# Designing an antibody Fv against the protease Prp

The target is the ribosomal processing cysteine protease Prp from Furfurilactobacillus.

Target sequence: MIKVDISRNAKRQPVRFVMTGHAGAGDYGEDIVCAAASVLAITTVNALDEIAGVHPTISSDDDNGGFLEVVINDRNQAAETILATFILGMTQVAQKYTQFVTISDGHIN

Starting Fv: VH: EVKLVESEGGLVQPGSSMKFSCTASGFTFSKYDMAWVRQVPGKGLEWVANINSKGDKTDYLDSLKSRFIISRDNAKNILYLQMSSLKSEDTATYYCARQKGFSVFLYWGQGTTLTVSS VL: DIVMTQSQKFMSTSVGDRVSVTCKASQNSIFGTAWYQQKPGQSPKALIYSTVNRASGVPDRFTGSGSGTDFTLTINNVQSEDLAYFCQQSYKNRFTFGGGTKLEIK

In silico complex, binder last:
């Protein structure tokens, strides 16, 4: 199962997302869902860089309980739109594939 | 234009230390993760180390972790590689590179050659 | 760590040919594969990232493809300057390169 944890600041803006679980370990029906989640995450990271001109901090480390961590350090209006699109997409994947993806959306003060 | 220029290489004896610098221009250096990649004669390309944009997170090739230190000076736009206890197998051309996340190194310096020979 | 294997160290070809350079990863990576070209005496140049995306300024005669652990760089209309190609992936904040494939132009 893939878990997506979204963290927001006091203004409810996304500041961090972490994807954990065995995304790429499954070889059966999970491959389609893992691919969808992975494409959303990687496209979002690329769009933040290429479209919004912001450069999030990225870590890929299973030892910390996550296979992808993205921290948003800089913001502009384009970055907010890209992140909102990512959350919309991941929410839809999680709602459609409830046995393979869960999403938690909470606050960090 | 993005530009990365490594410091001059050299010939050193085994056991020596050496420090390479890489001067960056044409982009906001403090916003980008950076790396060192080396090309060992006959073995191709080998990633050495990377450092995040803030300079507070580093990763190393496991065999080099005890001897090599990557660092950066964001005020001067300089990336560093400190190498100690050098061995003949460290003989290589060393490249400074700018990371695009964990997907690719989009920009490379011209390279600087280290020769470790007794 | 991921081991990147380019089983063909050398390939003979002619100017104008279509060539496929292959690379196999020992396991999956969510970041996909990058491809680099290197000419003699020059630093590597990024061609492809995330398996299929061309870097800025790279001609469309270079095409990346693949999925899972099998990746291909297709070079249409080989030029006399097309010499060496390396694949690369990342895993756990680290990077690994394939051993390279050198084109020998006849």
């Amino acid at each position: 199962m893939i878990k997506v944890d979204i963290s927001r600041n006091a203004k409810r803006q996304p500041v961090r997302f972490v994807m954990t679980g065995h995304a790429g370990a499954g070889d059966y029906g999970e491959d389609i869902v893992c691919a969808a989640a992975s494409v959303l995450a990687i496209t979002t990271v690329n769009a933040l860089d290429e479209i919004a001109g912001v450069h999030p901090t990225i870590s890929s480390d299973d030892d910390n309980g996550g296979f992808l961590e993205v921290v948003i350090n800089d913001r502009n209006q384009a970055a907010e739109t890209i992140l909102a699109t990512f959350i919309l997409g991941m929410t839809q994947v999680a709602q459609k594939y409830t046995q393979f993806v869960t999403i938690s959306d909470g606050h960090i003060n | 234009e993005v530009k990365l220029v490594e410091s001059e290489g050299g010939l050193v004896q085994p056991g020596s230390s050496m420090k390479f610098s890489c001067t960056a221009s044409g982009f906001t250096f403090s916003k980008y993760d950076m790396a060192w990649v080396r090309q060992v004669p006959g073995k191709g390309l080998e990633w050495v180390a990377n450092i995040n944009s803030k300079g507070d997170k580093t990763d190393y090739l496991d065999s080099l972790k005890s001897r090599f230190i990557i660092s950066r000076d964001n005020a001067k736009n300089i990336l560093y590689l400190q190498m100690s206890s050098l061995k003949s197998e460290d003989t290589a051309t060393y490249y400074c590179a700018r990371q695009k996340g964990f997907s690719v190194f989009l920009y490379w310096g011209q390279g600087t050659t280290l020769t470790v020979s007794s | 760590d991921i081991v990147m294997t380019q089983s063909q160290k050398f390939m003979s070809t002619s100017v104008g040919d279509r060539v496929s350079v292959t690379c196999k990863a020992s396991q999956n990576s969510i970041f996909g594969t990058a491809w680099y070209q290197q000419k003699p005496g020059q630093s590597p140049k990024a061609l492809i990232y995330s398996t299929v995306n061309r870097a800025s300024g790279v001609p469309d005669r270079f095409t990346g493809s693949g999925s899972g652990t099998d990746f291909t760089l297709t070079i249409n209309n080989v030029q006399s300057e097309d010499l060496a190609y390396f694949c690369q992936q990342s895993y756990k904040n680290r990077f690994t390169f394939g051993g390279g494939t050198k084109l020998e132009i006849k």

The site spans a helical stretch from S38 to E50, a strand from T57 to D61, and nearby loops bearing H55, D62, D63 and D74. Binder residues are marked heavy or light and numbered sequentially along each chain; unmarked residues are the target's.

All structures and binding outcomes here are computed predictions, with nothing measured experimentally. Each trial is compared with the parent, the best design so far.

## Trial 1: light Y49->M/N53->L

Is the light Y49->M/N53->L variant predicted to bind more strongly? No, more weakly. Neither the starting design nor this variant, with its nonpolar replacements in and beside CDR-L2, docks convincingly, so contacts cannot explain the difference.

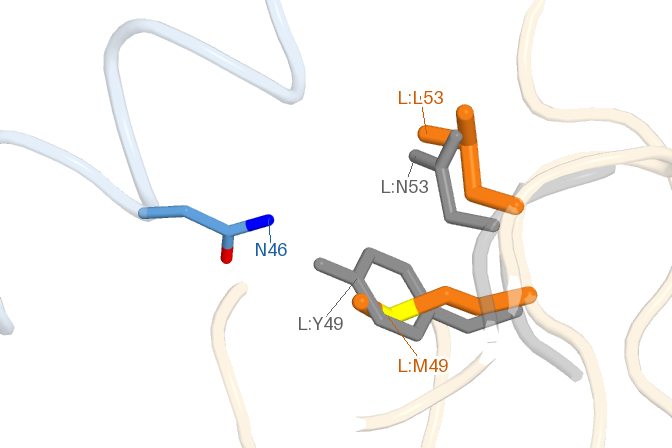
Light Y49->M/N53->L near target N46, with the old binder overlaid on the new pose, old side chains gray, new ones orange and target residues blue. Here and below, any dashes link polar atoms that lie close in one sampled model; the description keeps to bonds found in a majority of the models.

## Trial 2: heavy F102->Y/light S50->Q

Is heavy F102->Y/light S50->Q a predicted improvement on the parent? Yes, and it becomes the new parent. A defined pose emerges: heavy Y102 in CDR-H3 rests against I58 and hydrogen-bonds to its backbone, while light Q50 in CDR-L2 touches I42 and hydrogen-bonds to N46. This trial alone cannot divide the credit.

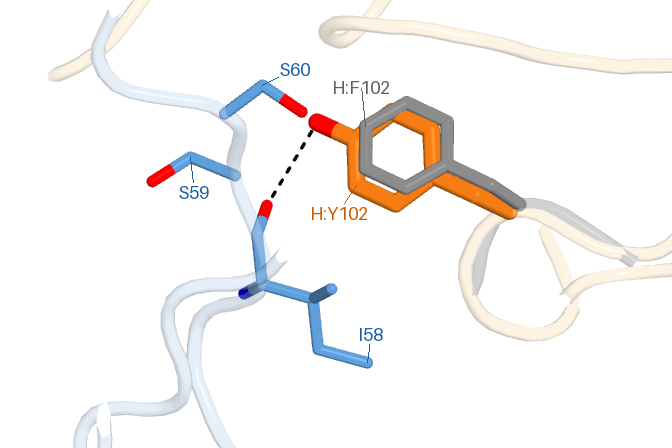
Heavy F102->Y beside target I58, S59 and S60.

## Trial 3: heavy K31->L/Y32->R/K100->R

Does heavy K31->L/Y32->R/K100->R improve the modelled fit? No, it worsens greatly, and the pose dissolves. In the parent, heavy K31 and Y32 of CDR-H1 lie against H55, heavy K31 forms a salt bridge with D74, and heavy K100 pairs with D49 and E50. Leucine cannot pair with an acid and arginine changes the geometry, but any of the three could be responsible.

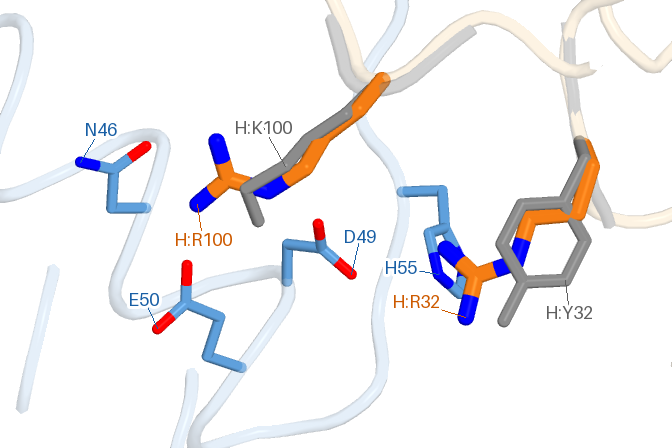
Heavy K100->R/Y32->R overlaid on the parent's pose near target D49, E50 and H55.

## Trial 4: light I30->M/Y49->N/Q50->I

Up, down or flat: predicted binding after light I30->M/Y49->N/Q50->I? Sharply down, with no reliable pose. Light I30 of CDR-L1 nestles among S38, I42, F67 and L68 in the parent, where light Y49 only grazes E50. Flexible methionine may fit that patch poorly, and isoleucine cannot reproduce light Q50's hydrogen bond to N46.

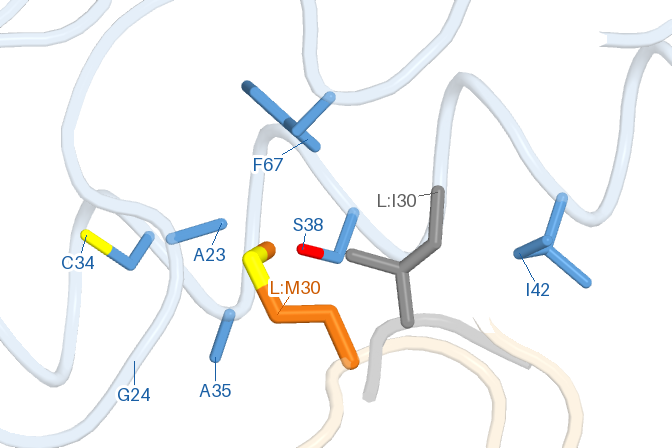
Light I30->M overlaid on the parent's pose near target S38, I42 and F67.

## Trial 5: light F31->E/N93->A

Does light F31->E/N93->A leave predicted binding intact? No, it badly impairs it, and docking becomes uncertain. The parent's light F31 covers I42, I58 and L68, a greasy surface ill suited to glutamate. Alanine also removes the CDR-L3 amide that lies against S59 and hydrogen-bonds to the S60 backbone.

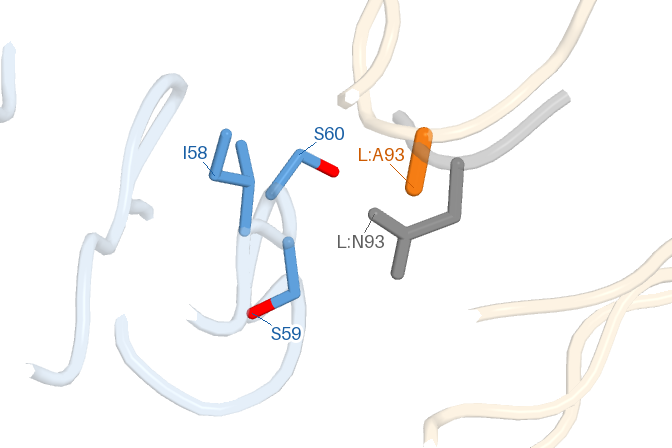
Light N93->A beside target I58, S59 and S60.

## Trial 6: light F31->D/N93->E

Is light F31->D/N93->E predicted to be the better binder? No, far worse, again without a settled pose. Aspartate brings charge to the same hydrophobic patch, and glutamate lacks asparagine's hydrogen-bond donor. Extra acids probably also suit this acidic site poorly.

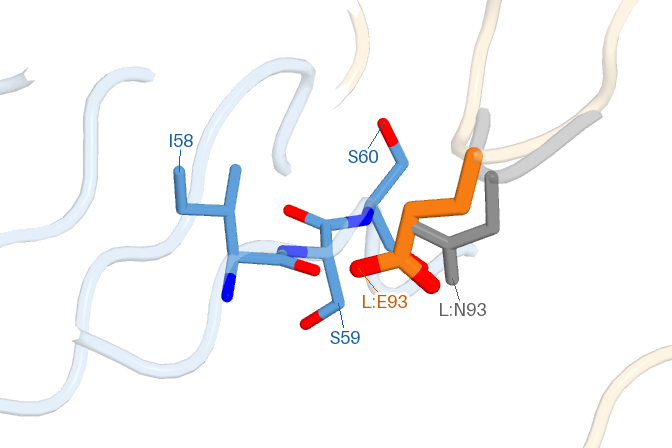
Light N93->E overlaid on the parent's pose by target I58, S59 and S60.

## Trial 7: heavy K31->H/Y102->I/light K92->Y

Is heavy K31->H/Y102->I/light K92->Y expected to bind more strongly? No, much more weakly, with no dependable pose. It gives up the lysine paired with D74 and the ring against I58. Light K92 bonds to S60 through its backbone, which tyrosine could in principle preserve; the individual effects are unresolved.

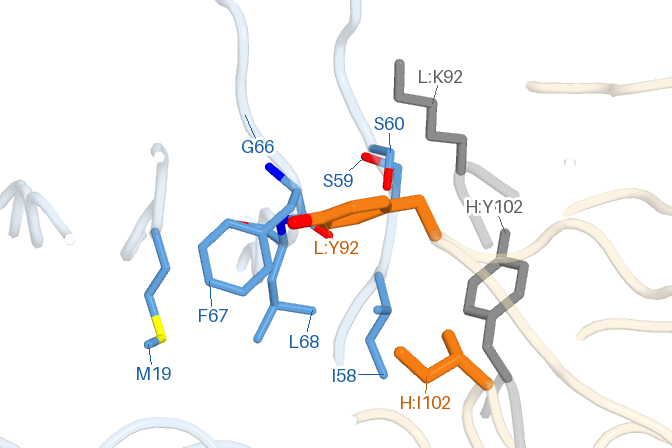
Light K92->Y and heavy Y102->I overlaid on the parent's pose near target I58, S60 and L68.

## Trial 8: light Y91->H

Is light Y91->H a predicted advance on the parent? No, a step backward, and the pose becomes uncertain. This CDR-L3 tyrosine has no persistent target contact, so the contacts offer no explanation.

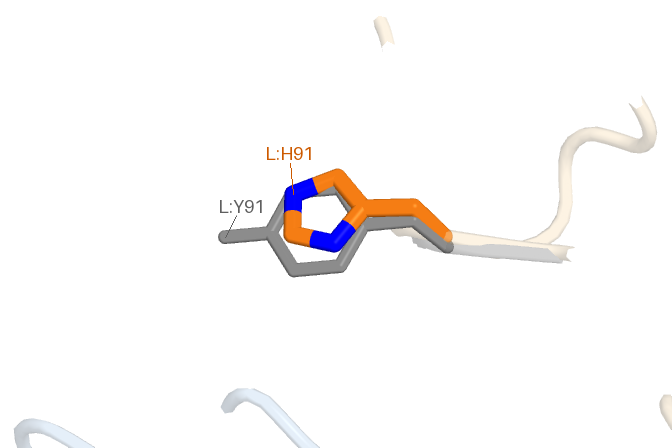
Light Y91->H, with no target residue close enough to draw.

## Trial 9: heavy Y102->F

Does heavy Y102->F improve modelled complementarity? Yes, and it is carried forward. The ring still meets I58 but loses its backbone hydrogen bond, suggesting that the hydroxyl costs more to bury than it repays. The design now differs from the start only by light S50->Q, which therefore suffices for the predicted gain so far.

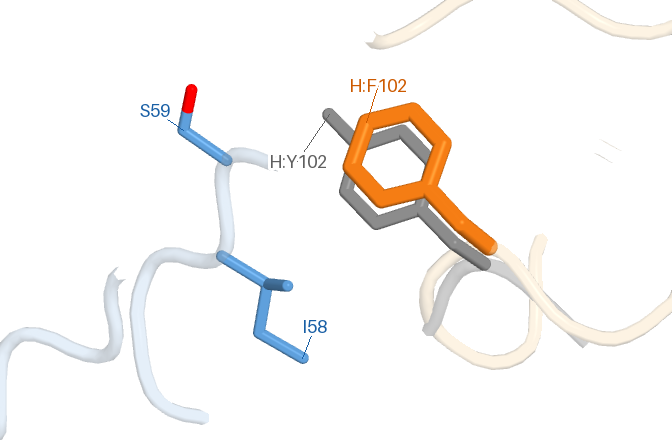
Heavy Y102->F beside target I58 and S59.

## Trial 10: heavy S53->Q/F105->L/light R94->K

Which way does predicted binding move after heavy S53->Q/F105->L/light R94->K? Up, and all three are kept. In CDR-H2, heavy Q53 reaches the H55 backbone with a hydrogen bond the shorter serine does not make. The other two positions have no lasting target contact before or after, so glutamine is a plausible but unproven cause.

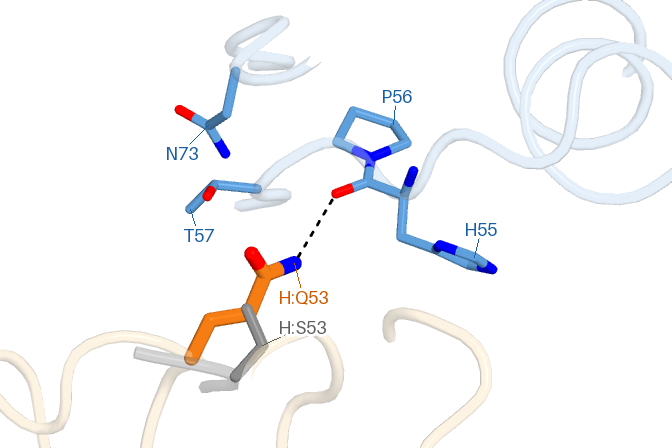
Heavy S53->Q near target H55, P56, T57 and N73.

## Trial 11: light F95->L

Does light F95->L preserve predicted binding? No, it impairs it. Neither side chain steadily engages the target, yet light N93 loses hydrogen bonds to S59 and S60, and light Q50 leaves I42. New contacts with N73 and D62 apparently do not compensate. The ring may support CDR-L3 from within.

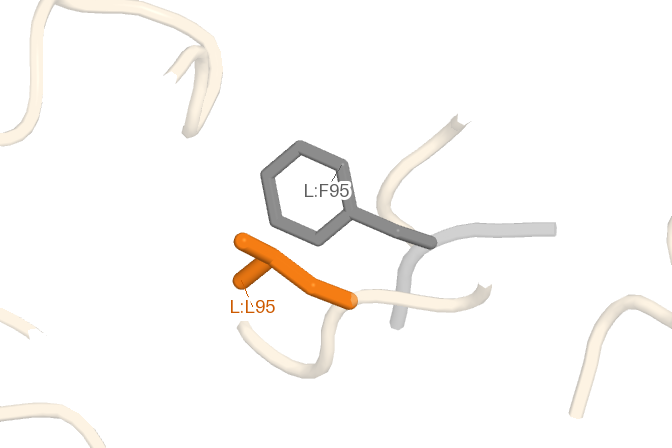
Light F95->L, with no target residue within drawing range.

## Trial 12: heavy G101->A/L106->D/light F95->L

Is heavy G101->A/L106->D/light F95->L predicted to bind better? No, worse. Heavy G101 only brushes I58, whereas alanine settles against D49; the other two positions stay out of regular contact. Despite gains elsewhere on the heavy chain, the light chain loses contacts with S38, I42 and S59, partly echoing light F95->L alone.

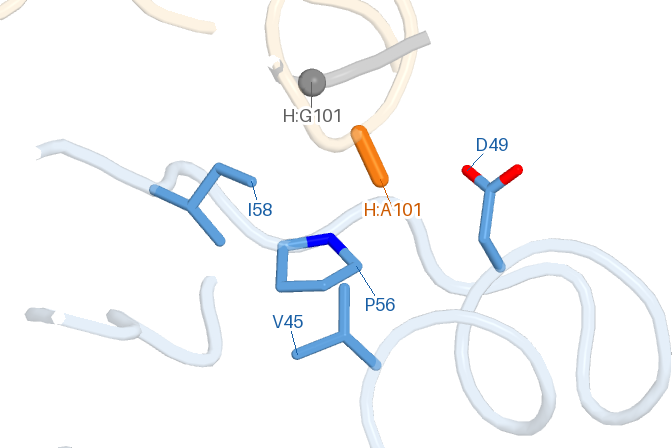
Heavy G101->A among target V45, D49, P56 and I58.

## Trial 13: heavy D33->A/Q99->L/G101->A/light Y91->H

Is heavy D33->A/Q99->L/G101->A/light Y91->H a stronger binder in the prediction? Yes, and all four enter the parent. Light H91 packs against and hydrogen-bonds to D62, where tyrosine merely skimmed S60. Heavy A101 grazes V45 and I58, while heavy positions 33 and 99 still lack stable contacts. Heavy Q53 and F102 gain T57 and light Q27 gains D63, though light I30 leaves F67 and L68.

Histidine alone fares worse in trial 8, so its value seems to depend on its surroundings, perhaps including the removal of an acid facing an acidic target.

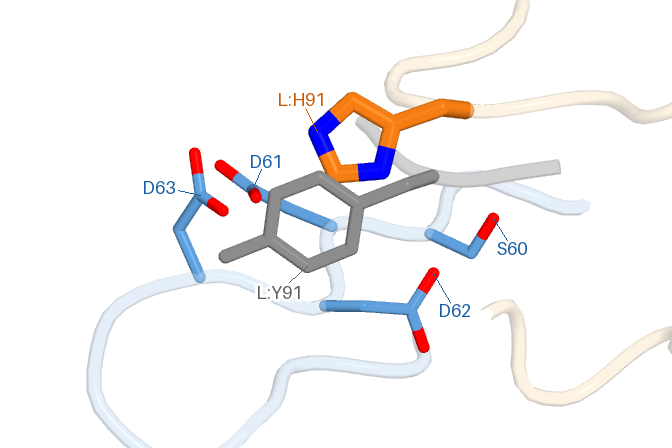
Light Y91->H beside target S60, D61, D62 and D63.

## Trial 14: heavy K100->A/light Y49->R

Is heavy K100->A/light Y49->R a predicted improvement? No, a large step backward. Alanine forfeits heavy K100's salt bridges to D49 and E50. Arginine, replacing a framework tyrosine hydrogen-bonded to E50, takes over both acids, but light F31 loses I58 and heavy F102 loses T57. Where the positive charge comes from appears to matter.

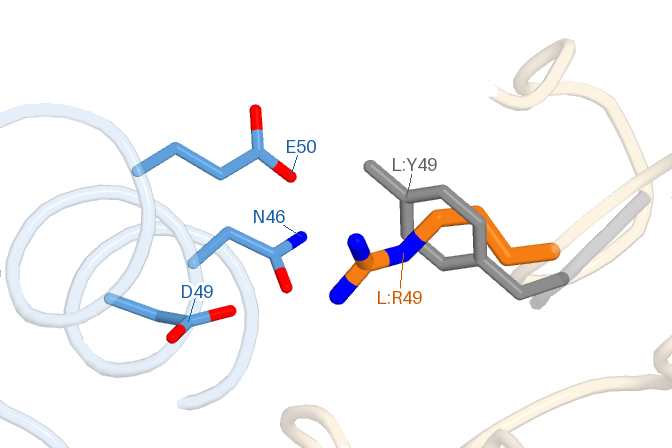
Light Y49->R near target N46, D49 and E50.

## Trial 15: heavy V104->Y

Does heavy V104->Y improve the computed fit? No, it worsens it. Neither residue holds a target contact, but the hydrogen bond from light H91 to D62 disappears. The larger ring may disturb packing between the binder's loops.

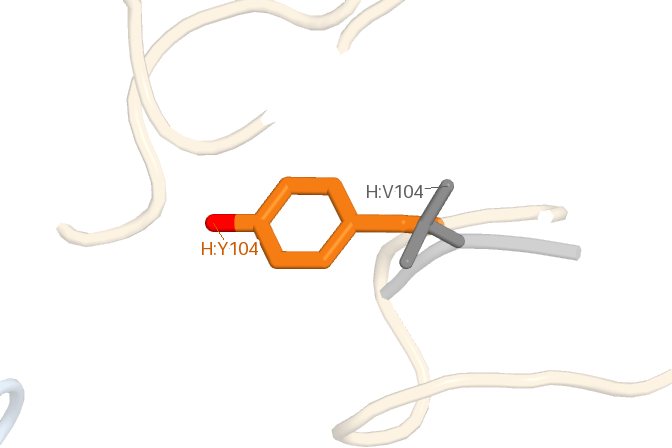
Heavy V104->Y, with no target residue near enough to show.

## Trial 16: light I30->V

Does predicted binding rise, fall or hold after light I30->V? It falls steeply. Valine keeps the I42 contact and the backbone hydrogen bond to D62 but no longer reaches H22. Hydrogen bonds from light H91 to D62 and light N93 to I58 also vanish. A single extra carbon seems to help seat the whole light chain.

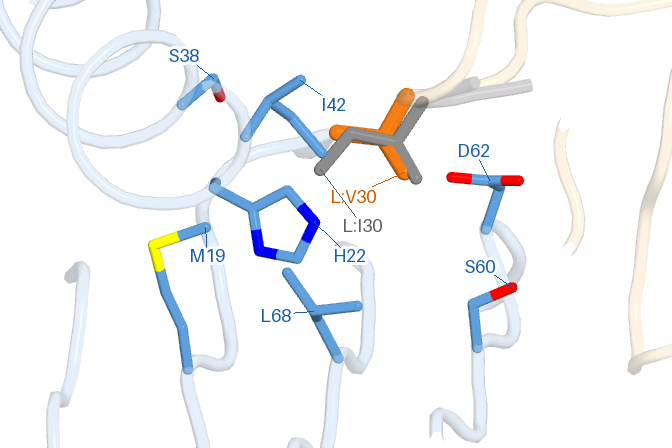
Light I30->V among target H22, S38, I42 and D62.

## Trial 17: heavy Y32->K/light S29->A

Does predicted binding survive heavy Y32->K/light S29->A? No, it suffers severely, and no clear pose remains. Heavy Y32 both packs against and hydrogen-bonds to H55, whereas light S29 only brushes D62. Losing the ring is the likelier cause, consistent with trial 3, though neither trial isolates it.

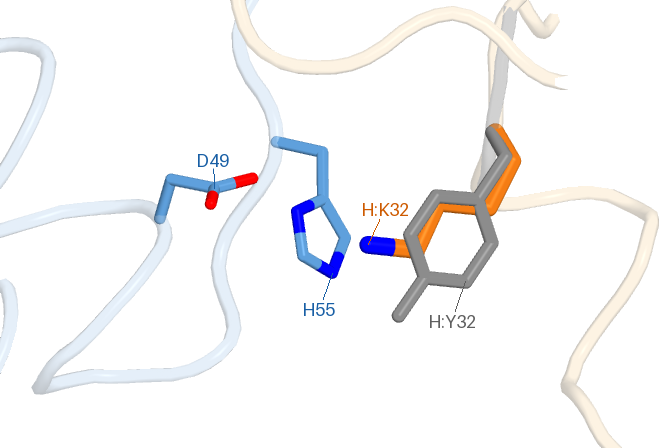
Heavy Y32->K overlaid on the parent's pose near target D49 and H55.

## Trial 18: heavy N52->S/T58->I

Is heavy N52->S/T58->I predicted to be the better binder? Yes, and both are kept. Heavy position 52 just grazes T57 before and after, and heavy position 58 makes no sustained contact. Elsewhere, heavy K57 gains S59 and light H91 hydrogen-bonds to D63, suggesting an indirect effect through the shape of CDR-H2.

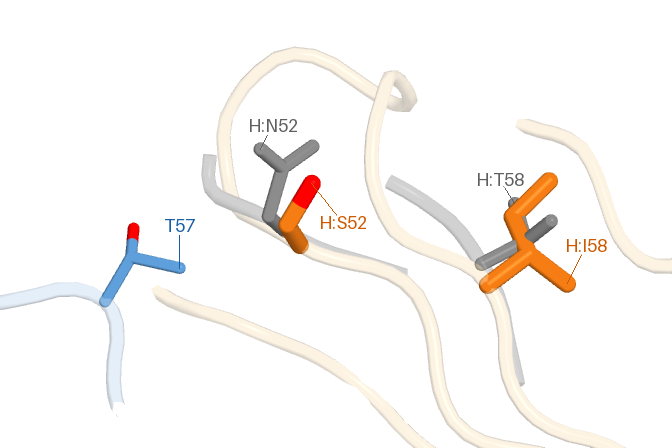
Heavy N52->S/T58->I near target T57.

## What this target wants from a binder

The best design comes from trial 18, with a confidently modelled interface and far better predicted binding than the start. It carries heavy D33->A/N52->S/S53->Q/T58->I/Q99->L/G101->A/F105->L and light S50->Q/Y91->H/R94->K.

Final Fv: VH: EVKLVESEGGLVQPGSSMKFSCTASGFTFSKYAMAWVRQVPGKGLEWVANISQKGDKIDYLDSLKSRFIISRDNAKNILYLQMSSLKSEDTATYYCARLKAFSVLLYWGQGTTLTVSS VL: DIVMTQSQKFMSTSVGDRVSVTCKASQNSIFGTAWYQQKPGQSPKALIYQTVNRASGVPDRFTGSGSGTDFTLTINNVQSEDLAYFCQQSHKNKFTFGGGTKLEIK

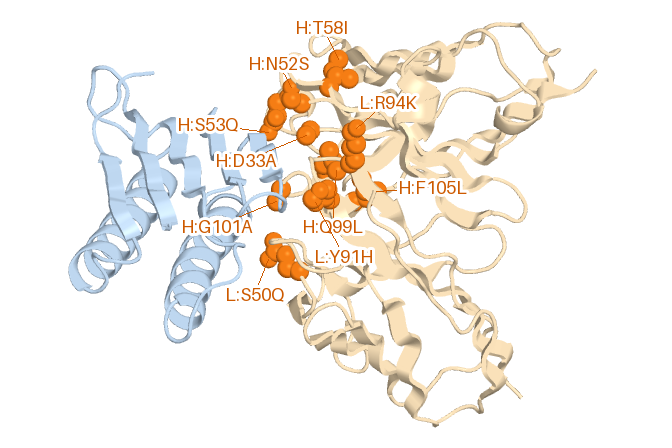
The final complex, with the target pale blue, the binder pale orange and side chains that differ from the start as orange spheres.

The predictions favor a hydrophobic center: light I30 against H22, S38 and I42, light F31 over I42, I58 and L68, and heavy F102 on T57 and I58. Around it, they favor amides that reach polar partners: light Q50 to N46, light N93 to the I58 and S60 backbone, and heavy Q53 to H55 and T57. Tyrosines complete this rim, with heavy Y32 on H55 and light Y49 at E50.

The target's acids are met by lysines: heavy K100 at D49 and E50, heavy K31 at D74, and light K92 at D63. Light H91 joins them at D62 and D63, but is favored only in combination with other substitutions.

The predictions disfavor shortening light I30, adding a hydroxyl to heavy F102, shrinking light F95 or enlarging heavy V104. On evidence from combined substitutions, they also argue against acids at light F31, replacing light N93 or heavy Y32, and moving the charge of heavy K100 elsewhere.